The target is a helix-turn-helix protein from Propionispira, with the sequence: MLFFIWEGDILDILNTRFKNIREKLHLSQKDLGNELGLSNSGISNIEKGIRSVTDKHIKLLSAVFNVNETWLRTGIGEMFIEPDDSAIEQLAKTYNLDKFDQQLLLTYLELPKSDRAILKKYILNLSAKISAPTSSTD

The starting binder is a nanobody, numbered sequentially along its chain, with the sequence: QVQLQESGGGLVQPGGSLRLSCAASGSSISGNYIGWYRQAPGKQREPVAISLTVDVLLYAEPVKGRFTISRDNAQNKVYLQMNSLKPEDTAVYYCWLMLLKTAESSWGQGTQVTVSS

The two are predicted to dock like this:
Amino acid sequence: MLFFIWEGDILDILNTRFKNIREKLHLSQKDLGNELGLSNSGISNIEKGIRSVTDKHIKLLSAVFNVNETWLRTGIGEMFIEPDDSAIEQLAKTYNLDKFDQQLLLTYLELPKSDRAILKKYILNLSAKISAPTSSTD
Amino acid sequence: QVQLQESGGGLVQPGGSLRLSCAASGSSISGNYIGWYRQAPGKQREPVAISLTVDVLLYAEPVKGRFTISRDNAQNKVYLQMNSLKPEDTAVYYCWLMLLKTAESSWGQGTQVTVSS
């Protein structure tokens, strides 16, 4: 009975971890393929183990979905890395920012670019009106 | 425990518009993934629109150009503006939050959207 294959090792291989990402995101193979530039059949073949997960696939998953490359390659660590909360914490240490300061920065940075542009325009307009010349008299 | 409360569903004629809202509690949506999935009768639940960040937005192909997702991290809410609605958009729409730290998903109870003449 030496031809029996132990299924436990299959559950912890790279192609299985690739599939687990899609399942955690609740995406179809077609939806994930659209984000990675792969056909539905391309994703299916990777998940079945017929096609290898490439370095390009790993880099795209990391860039688009915050996938932890070390976890994907090795199984060590967490599936996802947290986005830039550590960047705000580093700024806080460098400039002695309190919690209000940190939330103010986060709130501003999380605005859509269009809304940030509107806010900047408003602030510049207000500043110009407050600083409007008294030079005609002074 | 994360709780998600959807609102804004209803009955609308083809070509009409609806705006869905979801209020999150028990966790911040900031730094996490939040979005909308839908399930039509007899079909699997499918993604509609996902906000990875305020500026990085993913849309399912059938809804591109018609639906717009946005989030308000300060109020802990996500929105789905649905324009040019079609009968095939009829489904229960679920708010979804995934905590990146744990990879745990939370789901709302769903809100019905019906597009019919």
């Amino acid at each position: 009975m030496l031809f029996f294959i132990w299924e436990g090792d299959i559950l912890d291989i790279l192609n299985t971890r690739f599939k687990n990402i899609r399942e955690k995101l609740h995406l179809s193979q077609k939806d994930l393929g659209n984000e990675l530039g792969l056909s539905n059949s391309g994703i299916s073949n990777i998940e079945k183990g017929i096609r290898s997960v490439t370095d390009k696939h790993i880099k795209l998953l990391s860039a688009v979905f915050n996938v932890n490359e070390t976890w994907l390659r090795t199984g060590i660590g967490e599936m996802f890395i947290e986005p830039d909360d550590s960047a705000i914490e580093q700024l806080a240490k460098t400039y002695n920012l309190d919690k209000f300061d940190q939330q103010l920065l986060l709130t501003y940075l999380e605005l859509p670019k269009s809304d940030r542009a509107i806010l900047k325009k408003y602030i510049l307009n207000l500043s110009a009106k407050i600083s409007a010349p008294t030079s005609s008299t002074d | 425990q994360v709780q998600l409360q959807e609102s804004g569903g209803g009955l609308v004629q083809p070509g009409g518009s609806l705006r869905l809202s979801c209020a999150a509690s028990g966790s911040s949506i900031s730094g996490n993934y939040i979005g909308w999935y839908r399930q039509a009768p007899g079909k699997q639940r499918e993604p509609v629109a996902i906000s990875l960040t305020v500026d990085v937005l993913l849309y399912a192909e059938p809804v591109k150009g018609r639906f717009t997702i946005s989030r308000d991290n300060a109020q802990n809410k996500v929105y789905l503006q649905m324009n040019s609605l079609k009968p095939e958009d009829t489904a229960v729409y679920y708010c979804w939050l995934m905590l990146l730290k744990t990879a745990e998903s939370s789901w709302g109870q769903g809100t019905q959207v019906t597009v019919s003449s």

All structures are computed, and every change in binding reflects how a structure prediction model rates that variant's interface, with nothing measured experimentally.

The mutant Y33K/L52R/W96S ranks lower than the starting design. It alters all three of the binder's complementarity-determining regions (CDRs), bringing positive charge into CDR1 and CDR2 and removing a large aromatic ring from CDR3. Neither design is placed on the target with confidence, so contacts cannot explain the difference.

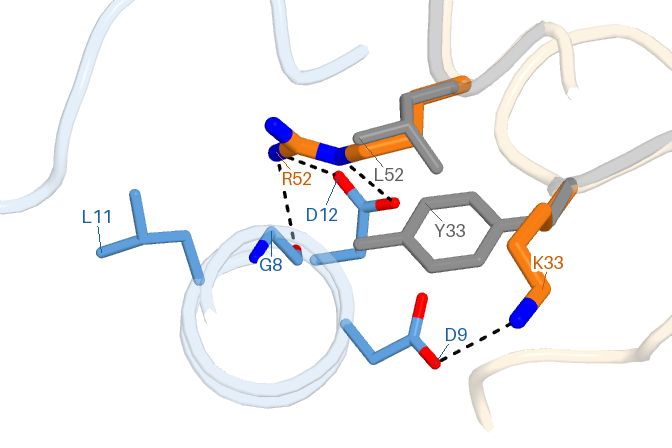
The Y33K and L52R mutations are shown near target Gly8, Asp9, Leu11 and Asp12, with the old binder laid onto the new pose, old side chains in gray, new ones in orange and target residues in blue. The close-ups each come from a single predicted structure, whose polar contacts are dashed; the discussion ignores those that don't recur across predictions.

Predicted affinity also decreases with Y33Q/L58F/S105K. The CDR1 ring gives way to a flexible amide, while CDR2 gains a ring and CDR3 a positive charge. The binding mode remains uncertain, and the three effects cannot be separated.

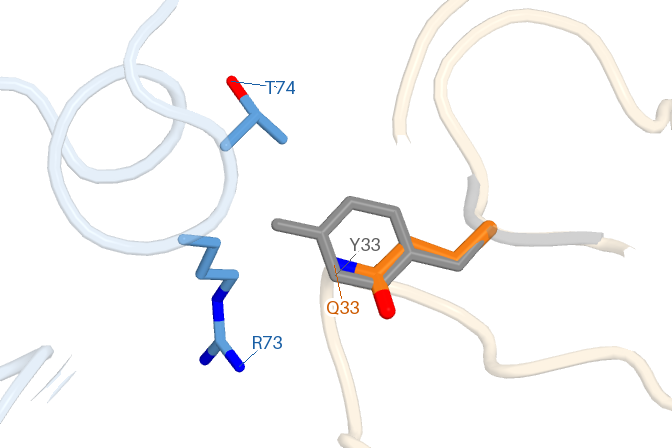
The Y33Q mutation is shown with target Arg73 and Thr74.

On its own, Y33F is expected to reduce affinity. Phenylalanine keeps the ring of binder Tyr33 and lacks only its hydroxyl. This hints that a polar group on the ring is useful, although there is no reliable pose in which to identify a partner.

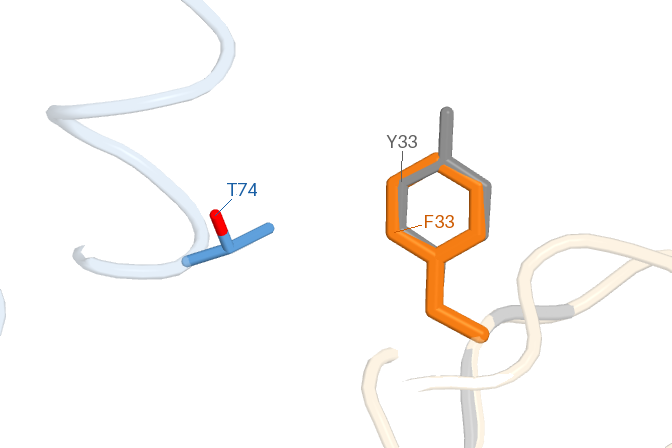
The Y33F mutation is shown beside target Thr74.

Computed binding goes down with L52V. This CDR2 side chain stays hydrophobic but becomes shorter and branches closer to the backbone. Reach or shape may matter here, but the docking is too uncertain to tell.

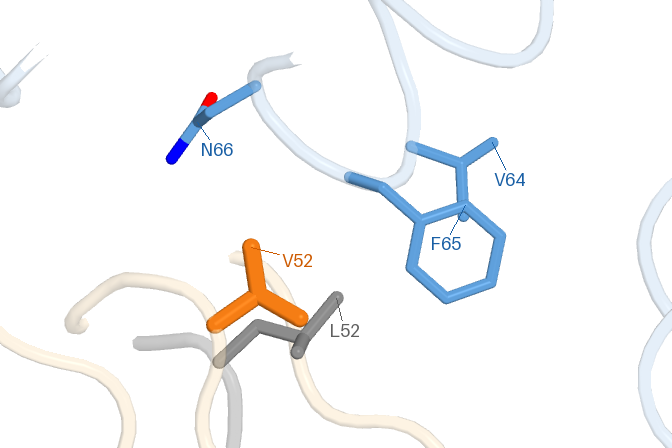
The L52V mutation is shown with target Val64, Phe65 and Asn66.

The combination Y33V/W96I/L100Y is predicted to be damaging. Two aromatic residues become smaller, branched aliphatic ones, and a CDR3 leucine becomes aromatic. With no dependable pose, the loss cannot be traced to any one of them.

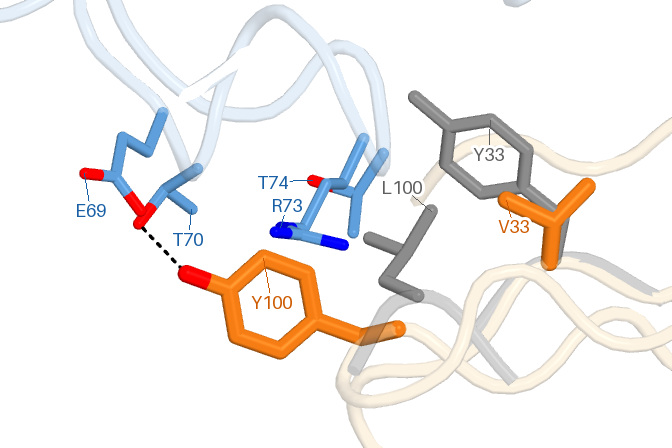
The L100Y and Y33V mutations are shown with target Glu69, Thr70, Arg73 and Thr74.

The mutant G31I/D55E ranks lower, leaving the starting design as the running best. It replaces a flexible CDR1 glycine with a bulky residue and lengthens an acidic CDR2 side chain. Its position on the target is again unresolved.

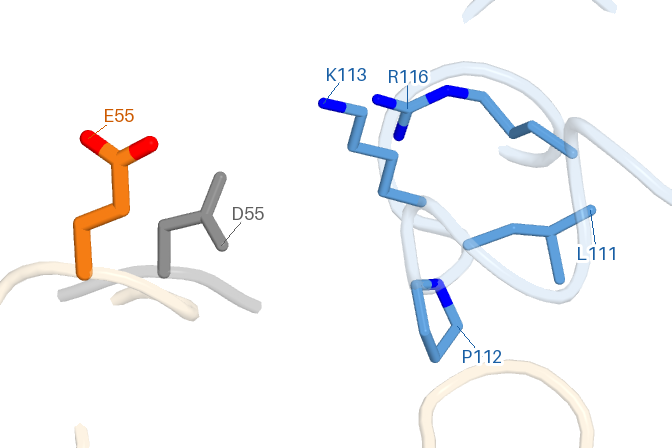
The D55E mutation is shown with target Leu111, Pro112, Lys113 and Arg116.

With T53S, predicted affinity increases, and this mutant becomes the running best. The binder now adopts a confident pose, yet its Ser53, in CDR2, makes no consistent contact with the target. Serine keeps the hydroxyl of threonine and drops the methyl group, which may let the loop settle more easily, but direct contacts do not account for the gain.

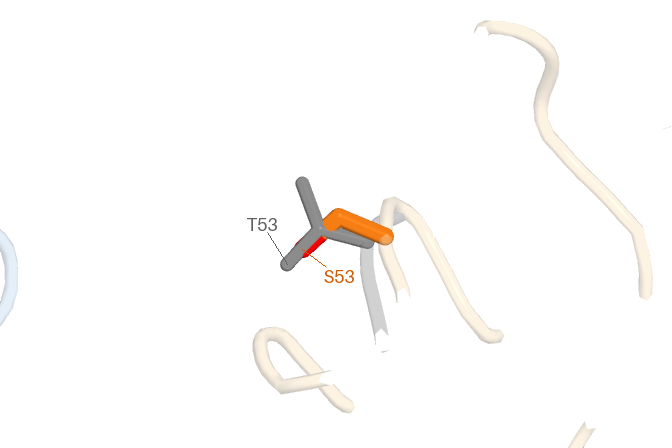
The T53S mutation is shown with no target residue close enough to be drawn.

Adding Y33H is expected to enhance affinity, and the mutation is carried forward. Binder Tyr33 lies against target Leu25 and Phe65 and forms hydrogen bonds with Asn66 and the backbone of Phe65. Histidine preserves both interactions with Phe65 but gives up the Leu25 contact and the bond to Asn66. Elsewhere, new hydrogen bonds link binder Ser53 to target Asn66 and binder Ser105 to target His26. A smaller ring that can still form hydrogen bonds, as phenylalanine cannot, may allow the neighboring loops to fit better.

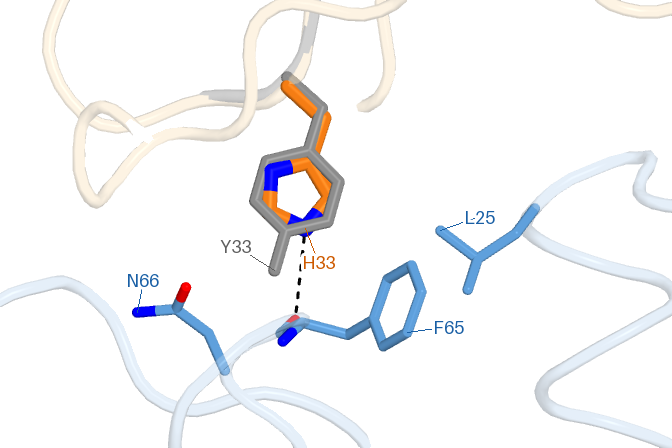
The Y33H mutation is shown with target Leu25, Phe65 and Asn66.

Computed binding goes down sharply with G31H/W96Q/A103W. In the running best, binder Gly31 only grazes target Pro83, Trp96 rests on target Leu25 and His26, and Ala103 sits against target Lys24 and Phe80. The mutant no longer docks reliably. Losing the broad indole surface at position 96 and crowding the sites of two small residues are both plausible causes.

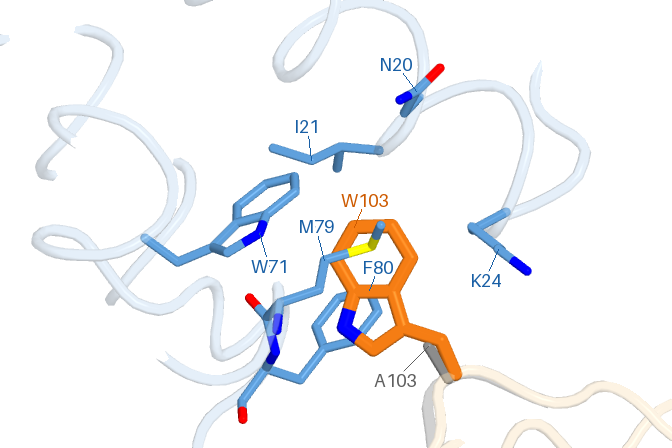
The A103W mutation is laid onto the earlier pose, near target residues including Lys24, Trp71, Met79 and Phe80.

The single mutation A103L is predicted to be severely damaging. Where binder Ala103 fits against target Lys24 and Phe80, the leucine mutant has no well-defined pose. The larger side chain may be hard to accommodate with the rest of the binder as it stands.

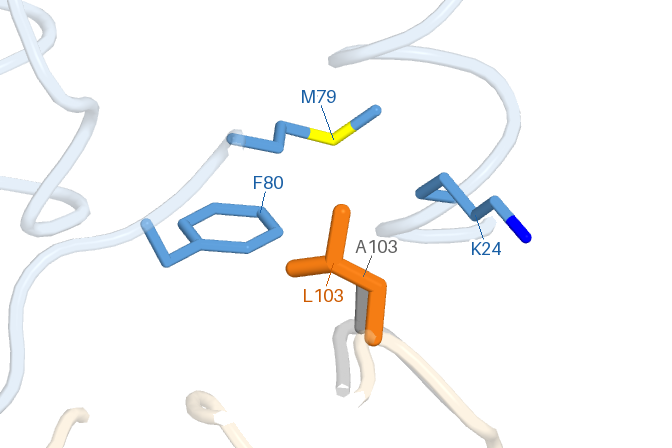
The A103L mutation is laid onto the earlier pose, beside target Lys24, Met79 and Phe80.

The mutant I50M/L58Y/A103L ranks higher, and all three mutations enter the running best. Binder Leu103 keeps alanine's contacts with target Lys24 and Phe80 and also reaches Met79, a sensible match of nonpolar surfaces. In CDR2, Tyr58 meets target Glu35 and Phe65, as leucine does, while Met50 brushes target Leu25 as well as the Leu27 that isoleucine skims.

The surrounding interface shifts too. Binder His33 leaves target Phe65, losing its hydrogen bond, and moves onto Phe80. Binder Val54 gains contact with target Asn66, and binder Leu52 parts from target Val64. Since A103L alone is strongly unfavorable, one or both CDR2 mutations probably change how the binder sits so that leucine fits. The effect of a mutation can therefore depend heavily on its background.

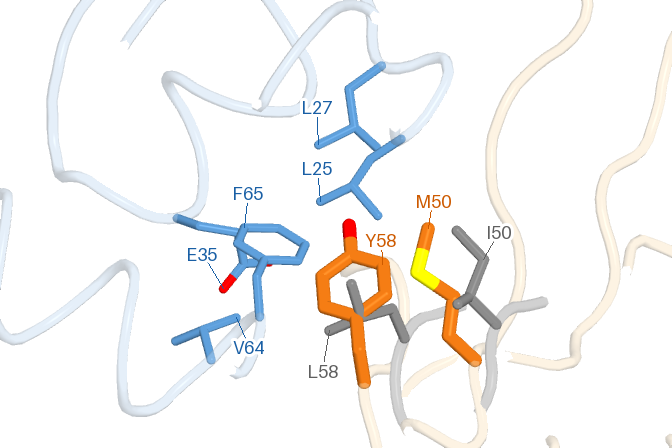
The L58Y and I50M mutations are shown with target Leu25, Leu27, Glu35, Val64 and Phe65.

Predicted affinity decreases with M98L. Binder Met98, in CDR3, spans target Lys24 and Phe80, whereas leucine retains only Phe80. A new backbone hydrogen bond between binder Leu103 and target Lys24 does not make up the difference. The longer, unbranched methionine seems better able to cover both residues.

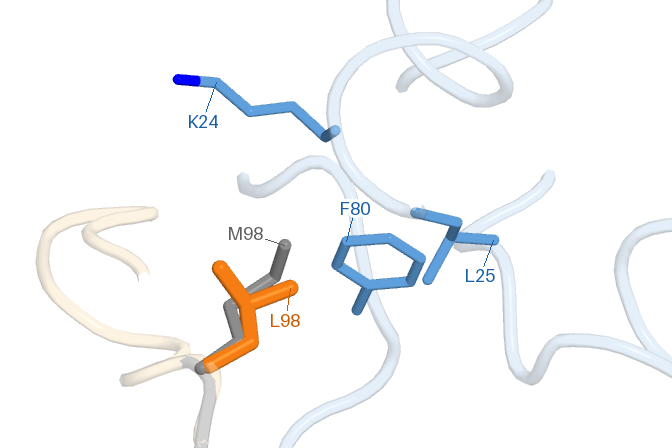
The M98L mutation is shown with target Lys24, Leu25 and Phe80.

The neighboring mutation L99N is predicted to be tolerated, with essentially no change in rank, and is not carried forward. Neither side chain engages the target steadily, which probably explains why exchanging a hydrophobic residue for a polar one matters so little. Elsewhere, binder Met50 settles onto target Leu25, and binder Ser53 loses contact with target Pro83.

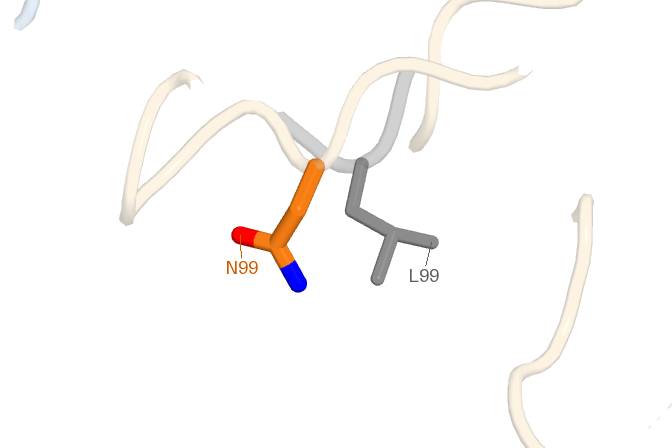
The L99N mutation is shown with no target residue near enough to appear.

The mutation S105G is expected to reduce affinity. Binder Ser105, in CDR3, both touches and hydrogen-bonds to target His26, and glycine does neither. Target Asn66 also loses its bond to binder Ser53 and its contact with Val54, while binder Met98 leaves target Lys24. New contacts from binder Ser28 to target Glu110 and from Met50 to target Leu25 come with a close approach of two negative charges, binder Glu61 and target Glu35. The serine hydroxyl may thus help hold the wider interface in register.

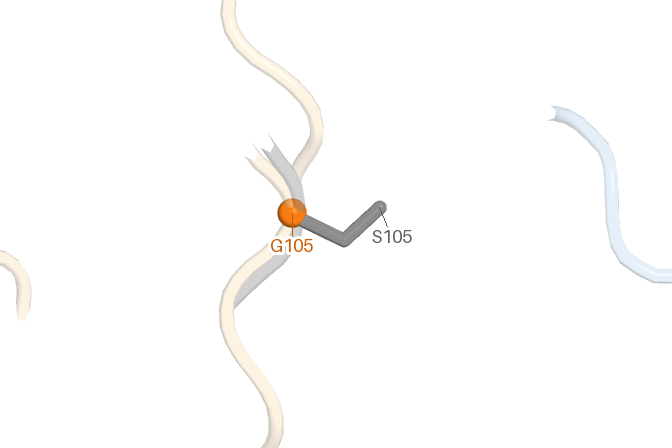
The S105G mutation is shown without target residues, none being close enough to draw.

Predicted affinity decreases steeply with W96R/L103D, and the pose becomes unreliable. Binder Trp96 covers target Leu25 and His26, and Leu103 covers target Lys24, Met79 and Phe80. Both are replaced by charged residues, which are probably costly to bury against these largely nonpolar surfaces, even though aspartate could in principle pair with Lys24. The share of each mutation is unknown.

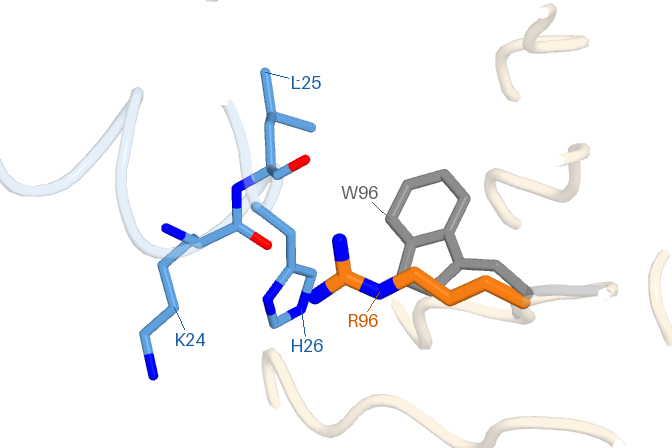
The W96R mutation is laid onto the earlier pose, beside target Lys24, Leu25 and His26.

The mutant W96Y ranks lower than the running best. Tyrosine keeps tryptophan's contact with target His26 but loses Leu25. Binder His33 and Ser53 also lose interactions with target Asn66, Ser53 leaves target Pro83, and binder Glu61 nears the like-charged target Glu35. Binder Leu52 gains a backbone hydrogen bond with Asn66, and Tyr58 reaches target Leu27, without offsetting the loss. The larger indole appears to suit this site, consistent with the lower rank of every mutant that replaces it.

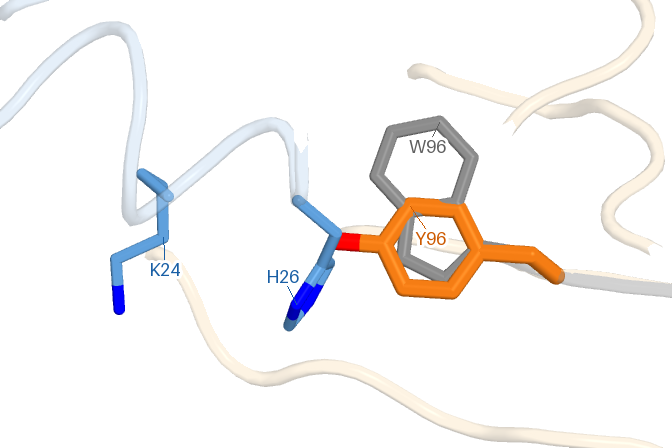
The W96Y mutation is shown with target Lys24 and His26.

Computed binding goes up with V54I/V56T, which becomes the running best. In CDR2, Ile54 retains valine's contacts with target Asn66 and Pro83, extends to Ile81 and forms a backbone hydrogen bond with Asn66. Binder Val56 only skims target Ala63 and Val64, whereas the similarly shaped threonine offers a hydroxyl that bonds to Asn66. In exchange, binder His33 loses contact with Asn66, and Ser53 gives up its Asn66 bond and its Pro83 contact. Wider hydrophobic coverage and better pairing of the asparagine may both contribute, but neither mutation is tested alone.

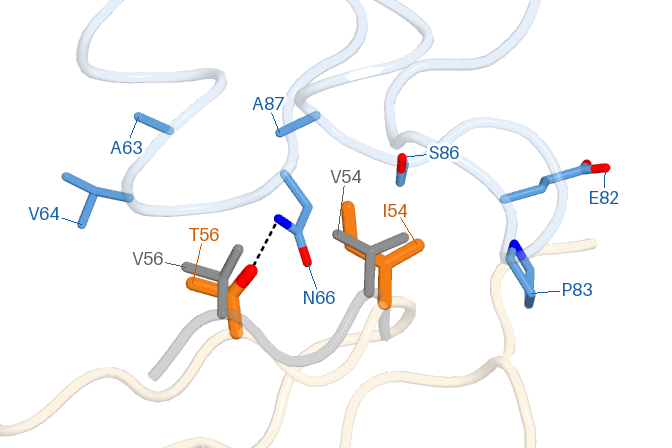
The V54I and V56T mutations are shown with target residues including Ala63, Val64, Asn66 and Pro83.

The best design overall is Y33H/I50M/T53S/V54I/V56T/L58Y/A103L, which ranks far higher than the start and has a confidently predicted interface. Its sequence is: QVQLQESGGGLVQPGGSLRLSCAASGSSISGNHIGWYRQAPGKQREPVAMSLSIDTLYYAEPVKGRFTISRDNAQNKVYLQMNSLKPEDTAVYYCWLMLLKTLESSWGQGTQVTVSS

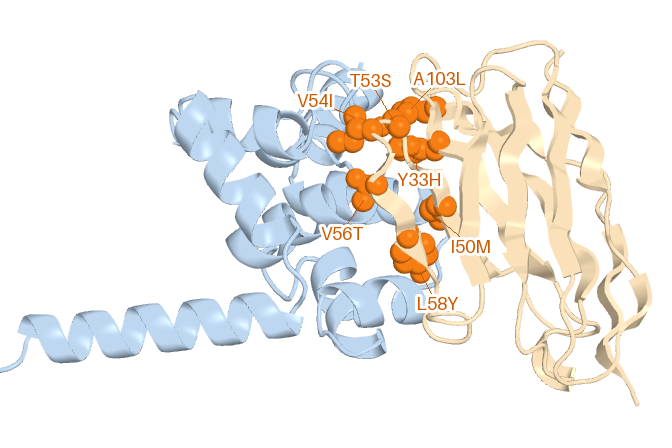
The whole final complex is shown with the target in pale blue, the binder in pale orange and the side chains that differ from the start as orange spheres.

Against this target, the predictions favor large hydrophobic CDR3 side chains over the target's Lys24 to His26 stretch and its Met79 to Glu82 loop. Binder position 96 prefers tryptophan, which covers Leu25 and His26, and position 98 prefers methionine to leucine, apparently for its reach across Lys24 and Phe80. Binder His33, Leu100 and Leu103 also gather around target Phe80, although leucine at 103 is favored only in the company of I50M/L58Y. Position 99 makes no steady contact and accepts a polar residue.

Small hydroxyl-bearing residues suit the polar sites, with binder Ser105 bonding to target His26, Thr56 to Asn66 and Ser53 to the backbone of Ile81. Larger CDR2 side chains supply the packing around them: Leu52 on target Phe65 and Asn66, Ile54 on Asn66, Ile81 and Pro83, and Tyr58 on Glu35 and Phe65. The framework adds contacts untested by mutation, including a hydrogen bond from Tyr37 to the backbone of target Leu25, Pro47 against target Leu27 and Asp31, Trp107 against target His26, and a salt bridge from Lys64 to target Glu35.

The predictions disfavor shorter or smaller side chains at binder positions 52, 96 and 98, a ring without a polar group at 33, glycine at 105, and charges introduced together at 96 and 103.